# Substitutions in a minibinder against cyanobacterial heat shock protein C

Target, heat shock protein C from Cyanophyceae: MNMVERFNTVKTEVIKWRDFTLNSEIYDLSHLNAHSVEYLDNRDENNLIPYKFIVTYGLHCFTKELQELTKEESQLLMYNAPRESRPFNFERYYLSKQLPEIIKALGQSTTLVCHAGYGNYAIVKVVDSEGVEVDYFVVFRVFKETKKLRLHVTSAYPKDEGIGKIKKVNFFVIAKNLLNNKKLPKP

Starting minibinder, 66 residues: MKFLTDDEYVDFLDRLNDYLEEKNKEKGGNLTKKDVFKYSKEFAEREGVLLVEGNILFIIMQLFPD

Predicted structure:
């Protein structure tokens, strides 16, 4: 991916994820299938603003490149998507089961996100597969398409390193700004 | 330094993105992580906006995904 593509690119999305199979064990991915979400901006009780987004989830929500994998391990774990193949990652998969509820919760009137110009981060405390509380970084974009609003979760992962203080903004500021933007993203 | 509303801050970040896009063109498409950090701080300073380094990290992570 060149730098121009990174600034304003709409990614192809998978509507329905097939299961991952390893040694006859099946890992259901249907929680990451596309769905709608509705939010009500009720920050002003005298001016309620409804939103409807179509939500999609990317391959990086449950896959991860790891340098320590052997060729054999990487091949056994390989998940082949339409435009990209990456090794299945059990920790990302486990945590990704929380994504639909995290996305639904963005519509709470007090929800704060990190805005990065053309992308956003939600940072949420979750419990990992070993029972440890971790910061879960949910990377997402919102954009306007013909006749619909889109929310695409590009990736989601636990992060070990502290980032320090960060400035957050209300999600509905981003959503309202999206409605005022006349530009349409390229498919 | 100015206190910005959430709307003003988001607008500032949109303008910063435009600035970084222009700097990338000037560098023939070869903008680096170090360049992004430098230009983001310079732009924020010029605009009188407090841009926290953690937020610059998120800009870099979006432009240079691992």
């Amino acid at each position: 991916m060149n730098m121009v593509e990174r600034f304003n690119t709409v990614k192809t999305e998978v509507i329905k994820w097939r299961d991952f199979t390893l040694n006859s064990e099946i890992y259901d991915l249907s929680h990451l299938n596309a769905h709608s979400v509705e939010y009500l901006d009720n920050r002003d009780e005298n001016n309620l603003i409804p939103y409807k987004f179509i939500v999609t989830y990317g391959l990086h929500c449950f896959t991860k490149e790891l340098q320590e994998l052997t060729k054999e391990e990487s091949q056994l774990l390989m998940y082949n998507a339409p435009r990209e193949s990456r090794p299945f990652n059990f920790e990302r998969y486990y945590l990704s089961k929380q994504l639909p509820e995290i996305i639904k919760a963005l519509g709470q009137s007090t929800t704060l996100v990190c805005h990065a110009g053309y992308g956003n981060y939600a940072i949420v405390k979750v419990v990992d597969s070993e029972g440890v509380e971790v910061d879960y970084f949910v990377v997402f974009r919102v954009f306007k398409e013909t006749k619909k609003l889109r929310l695409h979760v590009t990736s989601a992962y636990p992060k070990d390193e502290g980032i320090g203080k960060i400035k957050k903004v209300n999600f509905f500021v981003i959503a309202k700004n999206l409605l005022n933007n006349k530009k349409l993203p390229k498919p | 330094m100015k206190f910005l509303t959430d709307d003003e801050y988001v607008d500032f970040l949109d303008r910063l993105n435009d600035y970084l896009e222009e700097k990338n063109k000037e560098k023939g498409g070869n903008l680096t992580k170090k360049d992004v950090f430098k230009y983001s701080k310079e732009f924020a300073e010029r605009e009188g906006v407090l841009l926290v380094e953690g937020n610059i990290l998120f800009i870099i992570m979006q432009l240079f995904p691992d």

The site centres on the target loop from Cys114 to Tyr118 and the strand residues Tyr121 and Phe137. It is flanked by the target's N-terminal helix (Met3, Arg6, Phe7) and the stretch from Ile163 to Asn177. The binder meets this surface mainly through helices 1 and 3.

All structures and binding effects reported here, however plausible, are computed rather than measured. Each variant is compared with the parent sequence, the best design up to that point.

## Asn24→Glu

In silico, the Asn24→Glu variant's affinity falls far below that of the parent sequence. Binder Asn24, in helix 1, rests against target Met3, whereas the variant cannot be placed reliably. A longer, charged side chain may suit this nonpolar neighbour poorly.

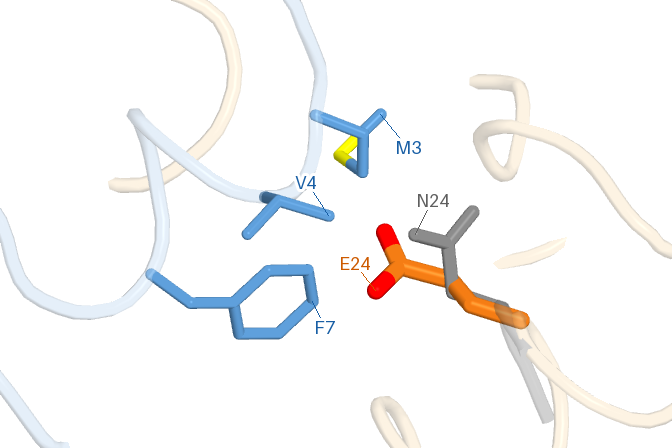
Asn24→Glu on the parent pose near target Met3 and Phe7, with the old side chain gray, the new one orange and target residues blue. Throughout, dashed lines are the polar contacts of just the one model drawn; only those that persist from model to model count as bonds in the text.

## Asp14→Glu/Asn17→Tyr/Gln62→Leu

In the Asp14→Glu/Asn17→Tyr/Gln62→Leu variant, the predicted interaction is greatly weakened. In the parent sequence, Asp14 hydrogen-bonds to target Asn177, Asn17 contacts target Tyr118, and Gln62 in helix 3 lies against target Gly119 and Tyr121. No dependable complex emerges, and the loss cannot be assigned to one substitution.

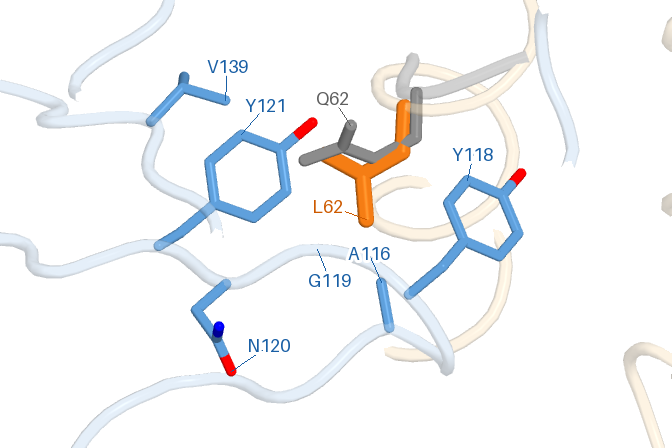
Gln62→Leu on the parent pose, near target Tyr118, Gly119 and Tyr121.

## Asn17→Trp/Glu21→Phe/Asn55→Asp

Modelled affinity after Asn17→Trp/Glu21→Phe/Asn55→Asp stands far below that of the parent sequence, and the binding mode is uncertain. Binder Asn17 and Glu21 originally touch target Tyr118 and Phe7, while Asn55 in helix 3 hydrogen-bonds to the backbone of target Lys167. Either the aromatic bulk or the loss of the Asn55 amide could be responsible.

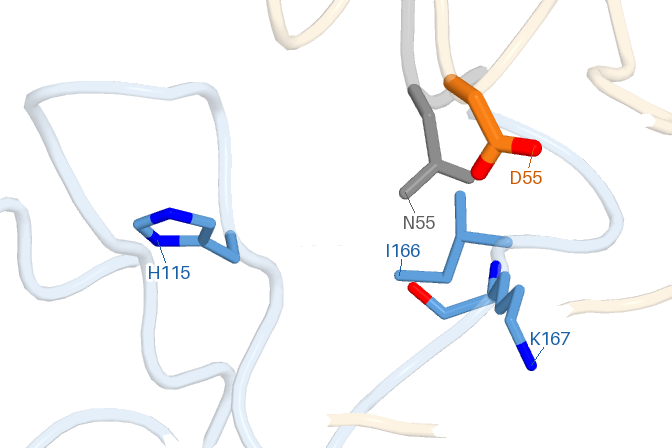
Asn55→Asp on the parent pose, near target Ile166 and Lys167.

## Val52→Tyr

Val52→Tyr gives a predicted affinity gain and becomes the parent sequence. Valine in this binder loop only grazes target Lys165 and Ile166, whereas tyrosine lies against both and Lys167. The larger ring probably buries more nonpolar surface, including the lysines' aliphatic stems. Binder Gln62 also gains hydrogen bonds to the backbone of target Ala116 and Tyr118.

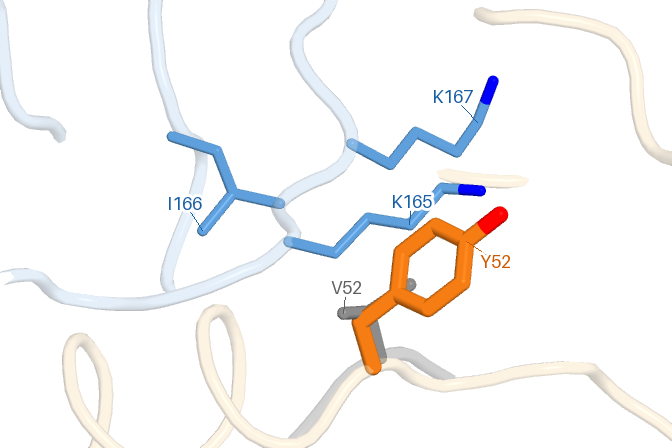
Val52→Tyr beside target Lys165, Ile166 and Lys167.

## Asp7→Val/Asn55→Asp/Gln62→Tyr

In silico, Asp7→Val/Asn55→Asp/Gln62→Tyr should lower affinity sharply. Binder Asp7 only skims target Val173 and Asn177, but Asn55 bonds to the target backbone at Lys167, and Gln62 at Ala116, Tyr118 and Gly119. Losing these amides may explain why no convincing complex forms, although the effects are not separated.

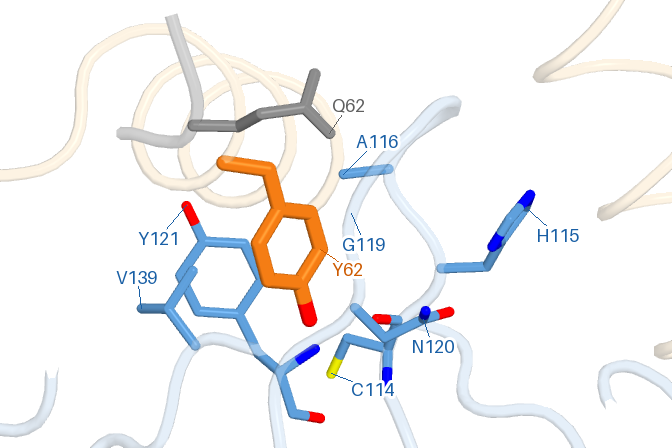
Gln62→Tyr on the parent pose, near target Ala116, Gly119 and Tyr121.

## Phe58→Leu

The Phe58→Leu variant's computed affinity declines steeply. Binder Phe58, in helix 3, sits among target Cys114, Tyr121, Ile123, Phe137, Ile163 and Ile166. Leucine is also hydrophobic but probably too small to fill this pocket, and the variant has no well-defined placement.

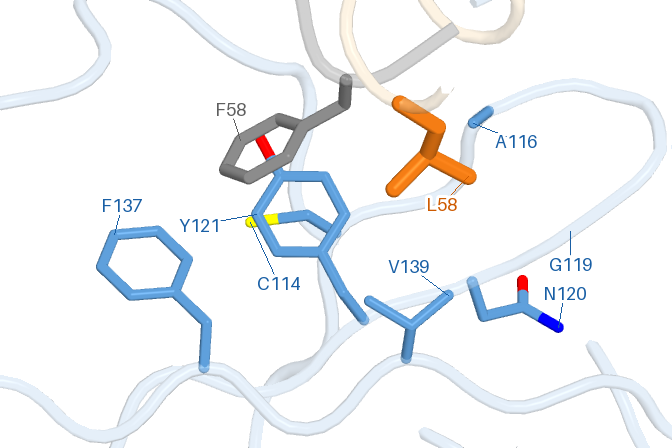
Phe58→Leu near target Cys114, Tyr121 and Phe137.

## Asp6→Tyr

In the Asp6→Tyr variant, the modelled interaction is much weaker, with no settled geometry. Binder Asp6, early in helix 1, forms a salt bridge with target Lys167, hydrogen-bonds to the Asn170 backbone and contacts Val169 and Val173. A bulky neutral ring is unlikely to reproduce the carboxylate's polar interactions.

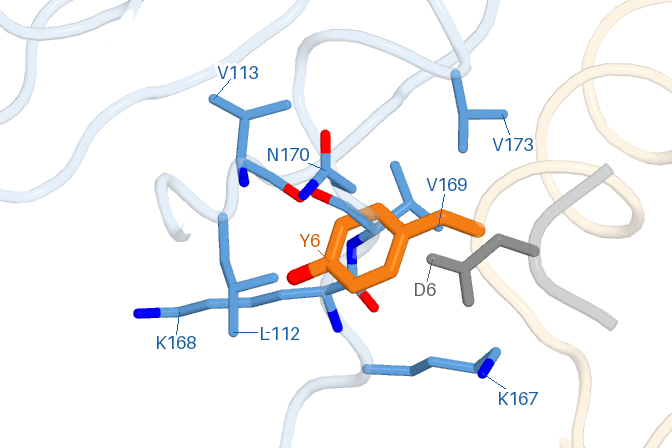
Asp6→Tyr on the parent pose, near target Lys167, Val169 and Asn170.

## Tyr52→Ala

Predicted affinity after Tyr52→Ala stands below that of the parent sequence. Contact with target Lys165, Ile166 and Lys167 shrinks to a brush with Lys165, and binder Gln62 loses its bonds to the backbone of target Ala116 and Tyr118. Despite some new contacts elsewhere, the result suggests that position 52 benefits from reach.

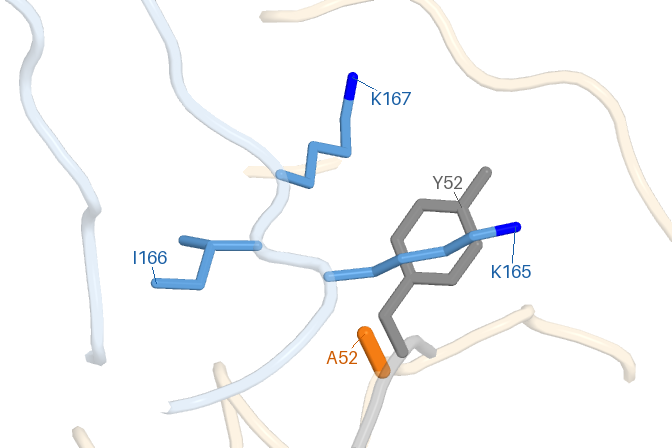
Tyr52→Ala beside target Lys165, Ile166 and Lys167.

## Glu21→Thr

Glu21→Thr gives a large predicted affinity loss. Binder Glu21, in helix 1, lies against target Phe7, hydrogen-bonds to Tyr118 and forms a salt bridge with Lys186. Short, neutral threonine probably cannot span these partners, and its own contacts remain unresolved.

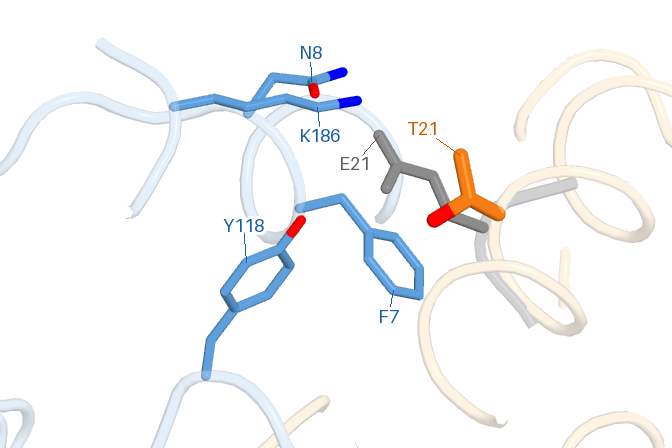
Glu21→Thr on the parent pose, near target Phe7, Tyr118 and Lys186.

## Glu21→Ile

In silico, Glu21→Ile should also lower affinity greatly. Isoleucine could in principle contact target Phe7, but cannot bond to Tyr118 or Lys186, and no reliable complex results. Like threonine, it is β-branched, which may also be less favourable in the helix.

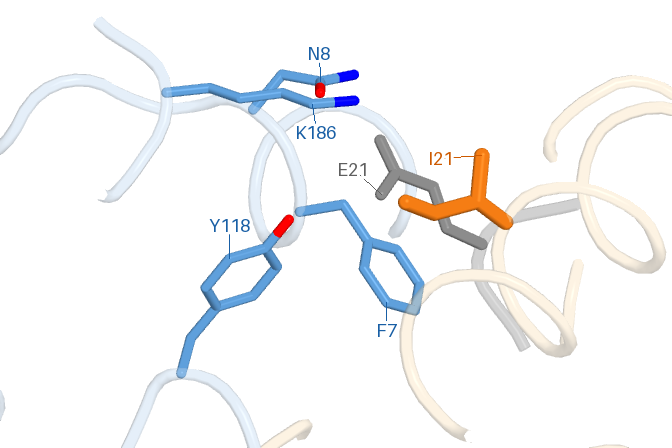
Glu21→Ile on the parent pose, near target Phe7, Tyr118 and Lys186.

## Asp14→Ser

In silico, the Asp14→Ser variant's affinity improves, making it the new parent sequence. Binder Asp14 in helix 1 hydrogen-bonds to target His115, whereas serine only brushes target Lys183. Binder Asn24 also loses contact with target Phe7. These changes do not explain the gain.

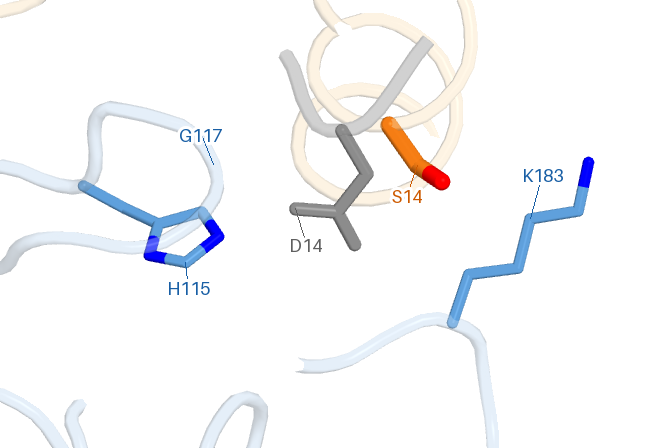
Asp14→Ser near target His115, Gly117 and Lys183.

## Thr5→Asp/Leu13→Ile/Ser14→Asp

In the Thr5→Asp/Leu13→Ile/Ser14→Asp variant, the predicted interaction is strengthened, and all three substitutions carry forward. Binder loop position 5 makes no lasting target contact either way, and Ile13 meets target His115 and Ala116 as leucine does. The restored Asp14 bonds to target His115 and touches Pro185. Binder Phe58 gains contact with target Ile123, and Gln62 adds hydrogen bonds to target Gly117 and Tyr118. No single substitution can be credited.

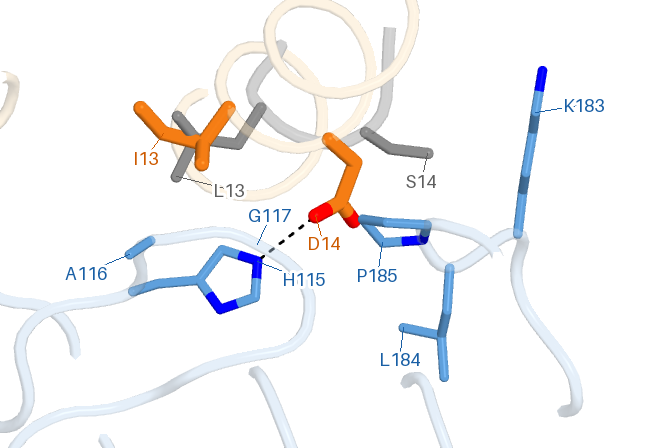
Leu13→Ile/Ser14→Asp near target His115, Ala116 and Pro185.

## Asp6→Tyr/Asn17→Leu/Asn55→Tyr

Computed affinity after Asp6→Tyr/Asn17→Leu/Asn55→Tyr stands far below that of the parent sequence, with no trustworthy placement. The replaced side chains hydrogen-bond to the target backbone at Asn170, Ala116 and Lys167, respectively. Given its earlier effect alone, Asp6→Tyr may suffice to cause the loss.

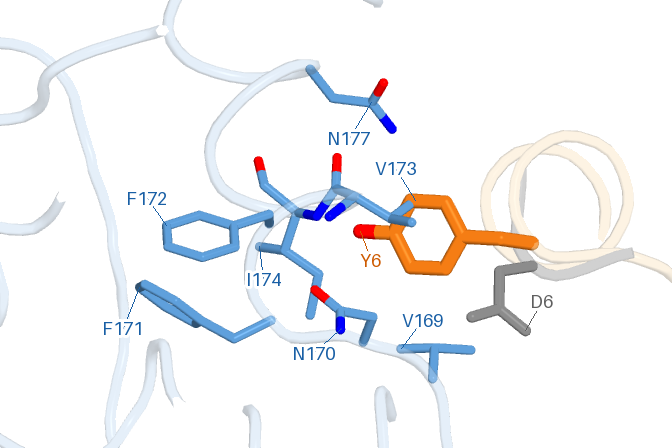
Asp6→Tyr on the parent pose, near target Val169, Asn170 and Val173.

## Asp6→His

Asp6→His gives a large predicted affinity loss and leaves the interface undefined. Histidine can form hydrogen bonds but cannot replace the salt bridge to target Lys167. Together with the tyrosine result, this points to a preference for a compact acidic residue.

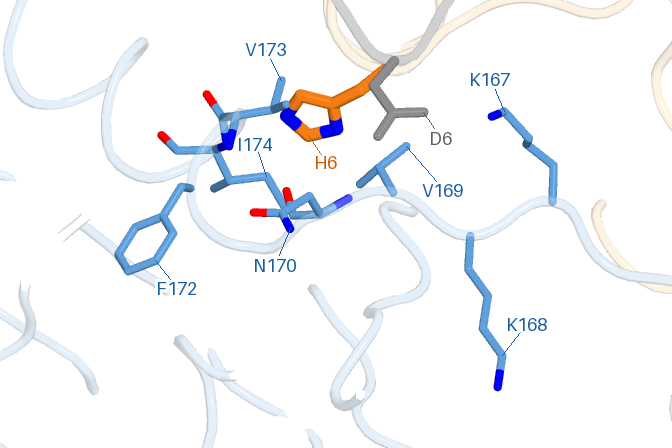
Asp6→His on the parent pose, near target Lys167, Asn170 and Val173.

## Val10→Ile

In silico, Val10→Ile should lower affinity. This helix 1 position keeps target His115, Val169 and Val173 and adds Ile174. However, binder Asp14, Glu21 and Leu31 lose contact with target Pro185, Phe7 and Met3, respectively. The extra bulk may shift the helix at the expense of distant contacts.

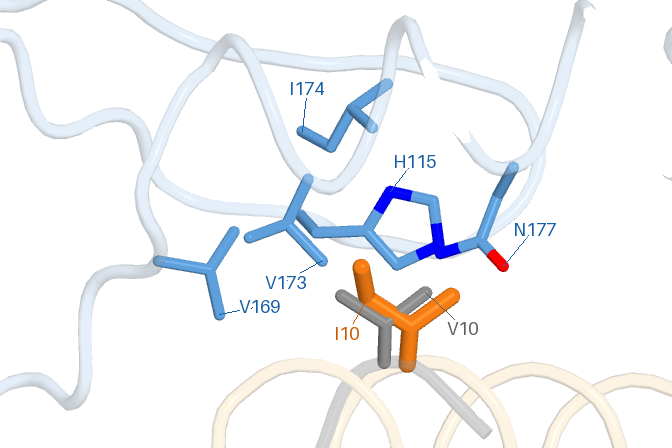
Val10→Ile near target His115, Val169, Val173 and Ile174.

## Phe58→Leu in the current parent sequence

The Phe58→Leu variant's modelled affinity again declines steeply, with no clear binding mode. Binder Phe58 occupies the same pocket around target Tyr121, Ile123 and Phe137, and the intervening substitutions evidently do not compensate for losing its ring.

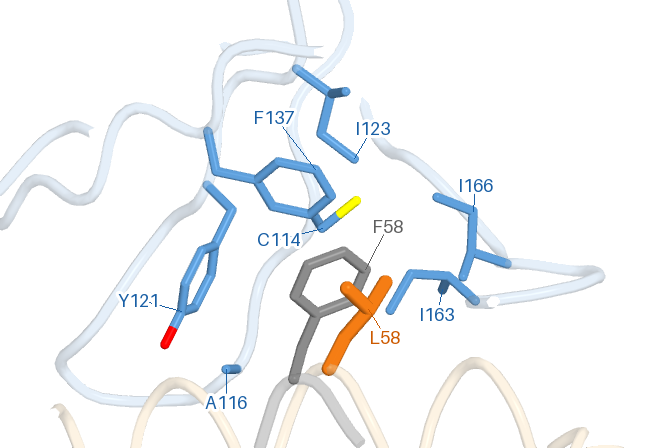
Phe58→Leu on the parent pose, near target Tyr121, Ile123 and Phe137.

## Gln62→Tyr

In the Gln62→Tyr variant, the predicted interaction is weakened. Glutamine hydrogen-bonds along the target backbone from Ala116 to Gly119. Tyrosine instead lies against target Tyr118, Gly119, Tyr121 and Val139, bonding through its own backbone to Arg6 and Tyr121. The added packing apparently does not make up for the amide's network.

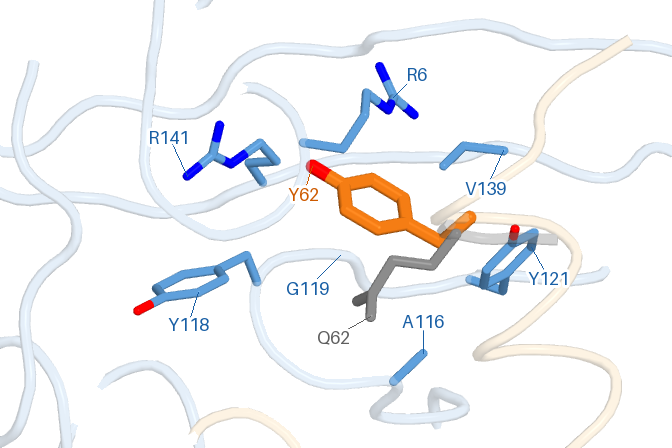
Gln62→Tyr near target Tyr118, Gly119, Tyr121 and Val139.

## Pro65→Asp

Expected affinity after Pro65→Asp stands far below that of the parent sequence. Pro65, in the binder's C-terminal loop, rests against target Arg6. Although aspartate could pair with arginine, the variant cannot be positioned with confidence, so proline's shape or rigidity may matter more than charge.

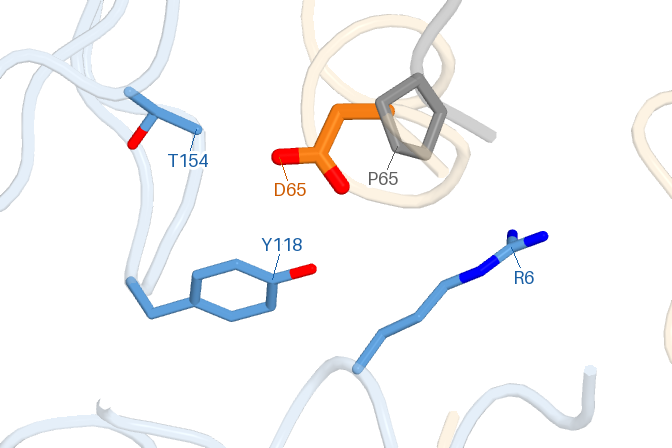
Pro65→Asp on the parent pose, near target Arg6, Tyr118 and Thr154.

## Final design and target preferences

The best design carries Thr5→Asp/Leu13→Ile/Val52→Tyr, with position 14 back to aspartate, and its predicted binding is far better than that of the starting sequence.

Final sequence: MKFLDDDEYVDFIDRLNDYLEEKNKEKGGNLTKKDVFKYSKEFAEREGVLLYEGNILFIIMQLFPD

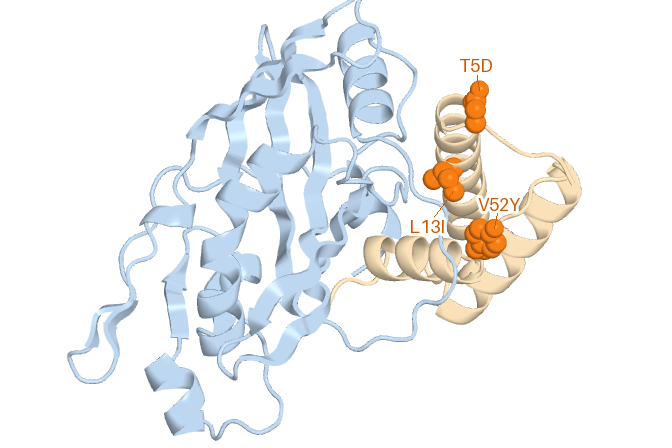
The final complex, with the target pale blue, the binder pale orange and side chains that differ from the start as orange spheres.

The predictions favor aromatic residues at two binder positions: Phe58 in the pocket around target Tyr121 and Phe137, and Tyr52 along target Lys165 to Lys167. They also favor specific polar groups, namely Asp6 facing target Lys167 and Asn170, and the Gln62 amide along the target backbone from Ala116 to Gly119. Binder Asn17 and Asn55 likewise bond to the target backbone, although they are varied only in combination.

Near target His115, the favored binder has compact Val10 and aliphatic Ile13, while position 14 accepts serine or aspartate. Against the target's N-terminal helix, it keeps Glu21, Asn24 and Pro65. The predictions disfavor rings at positions 6 and 62, smaller side chains at 52 and 58, extra bulk at 10, β-branched residues at 21, and acidic residues at 24 and 65.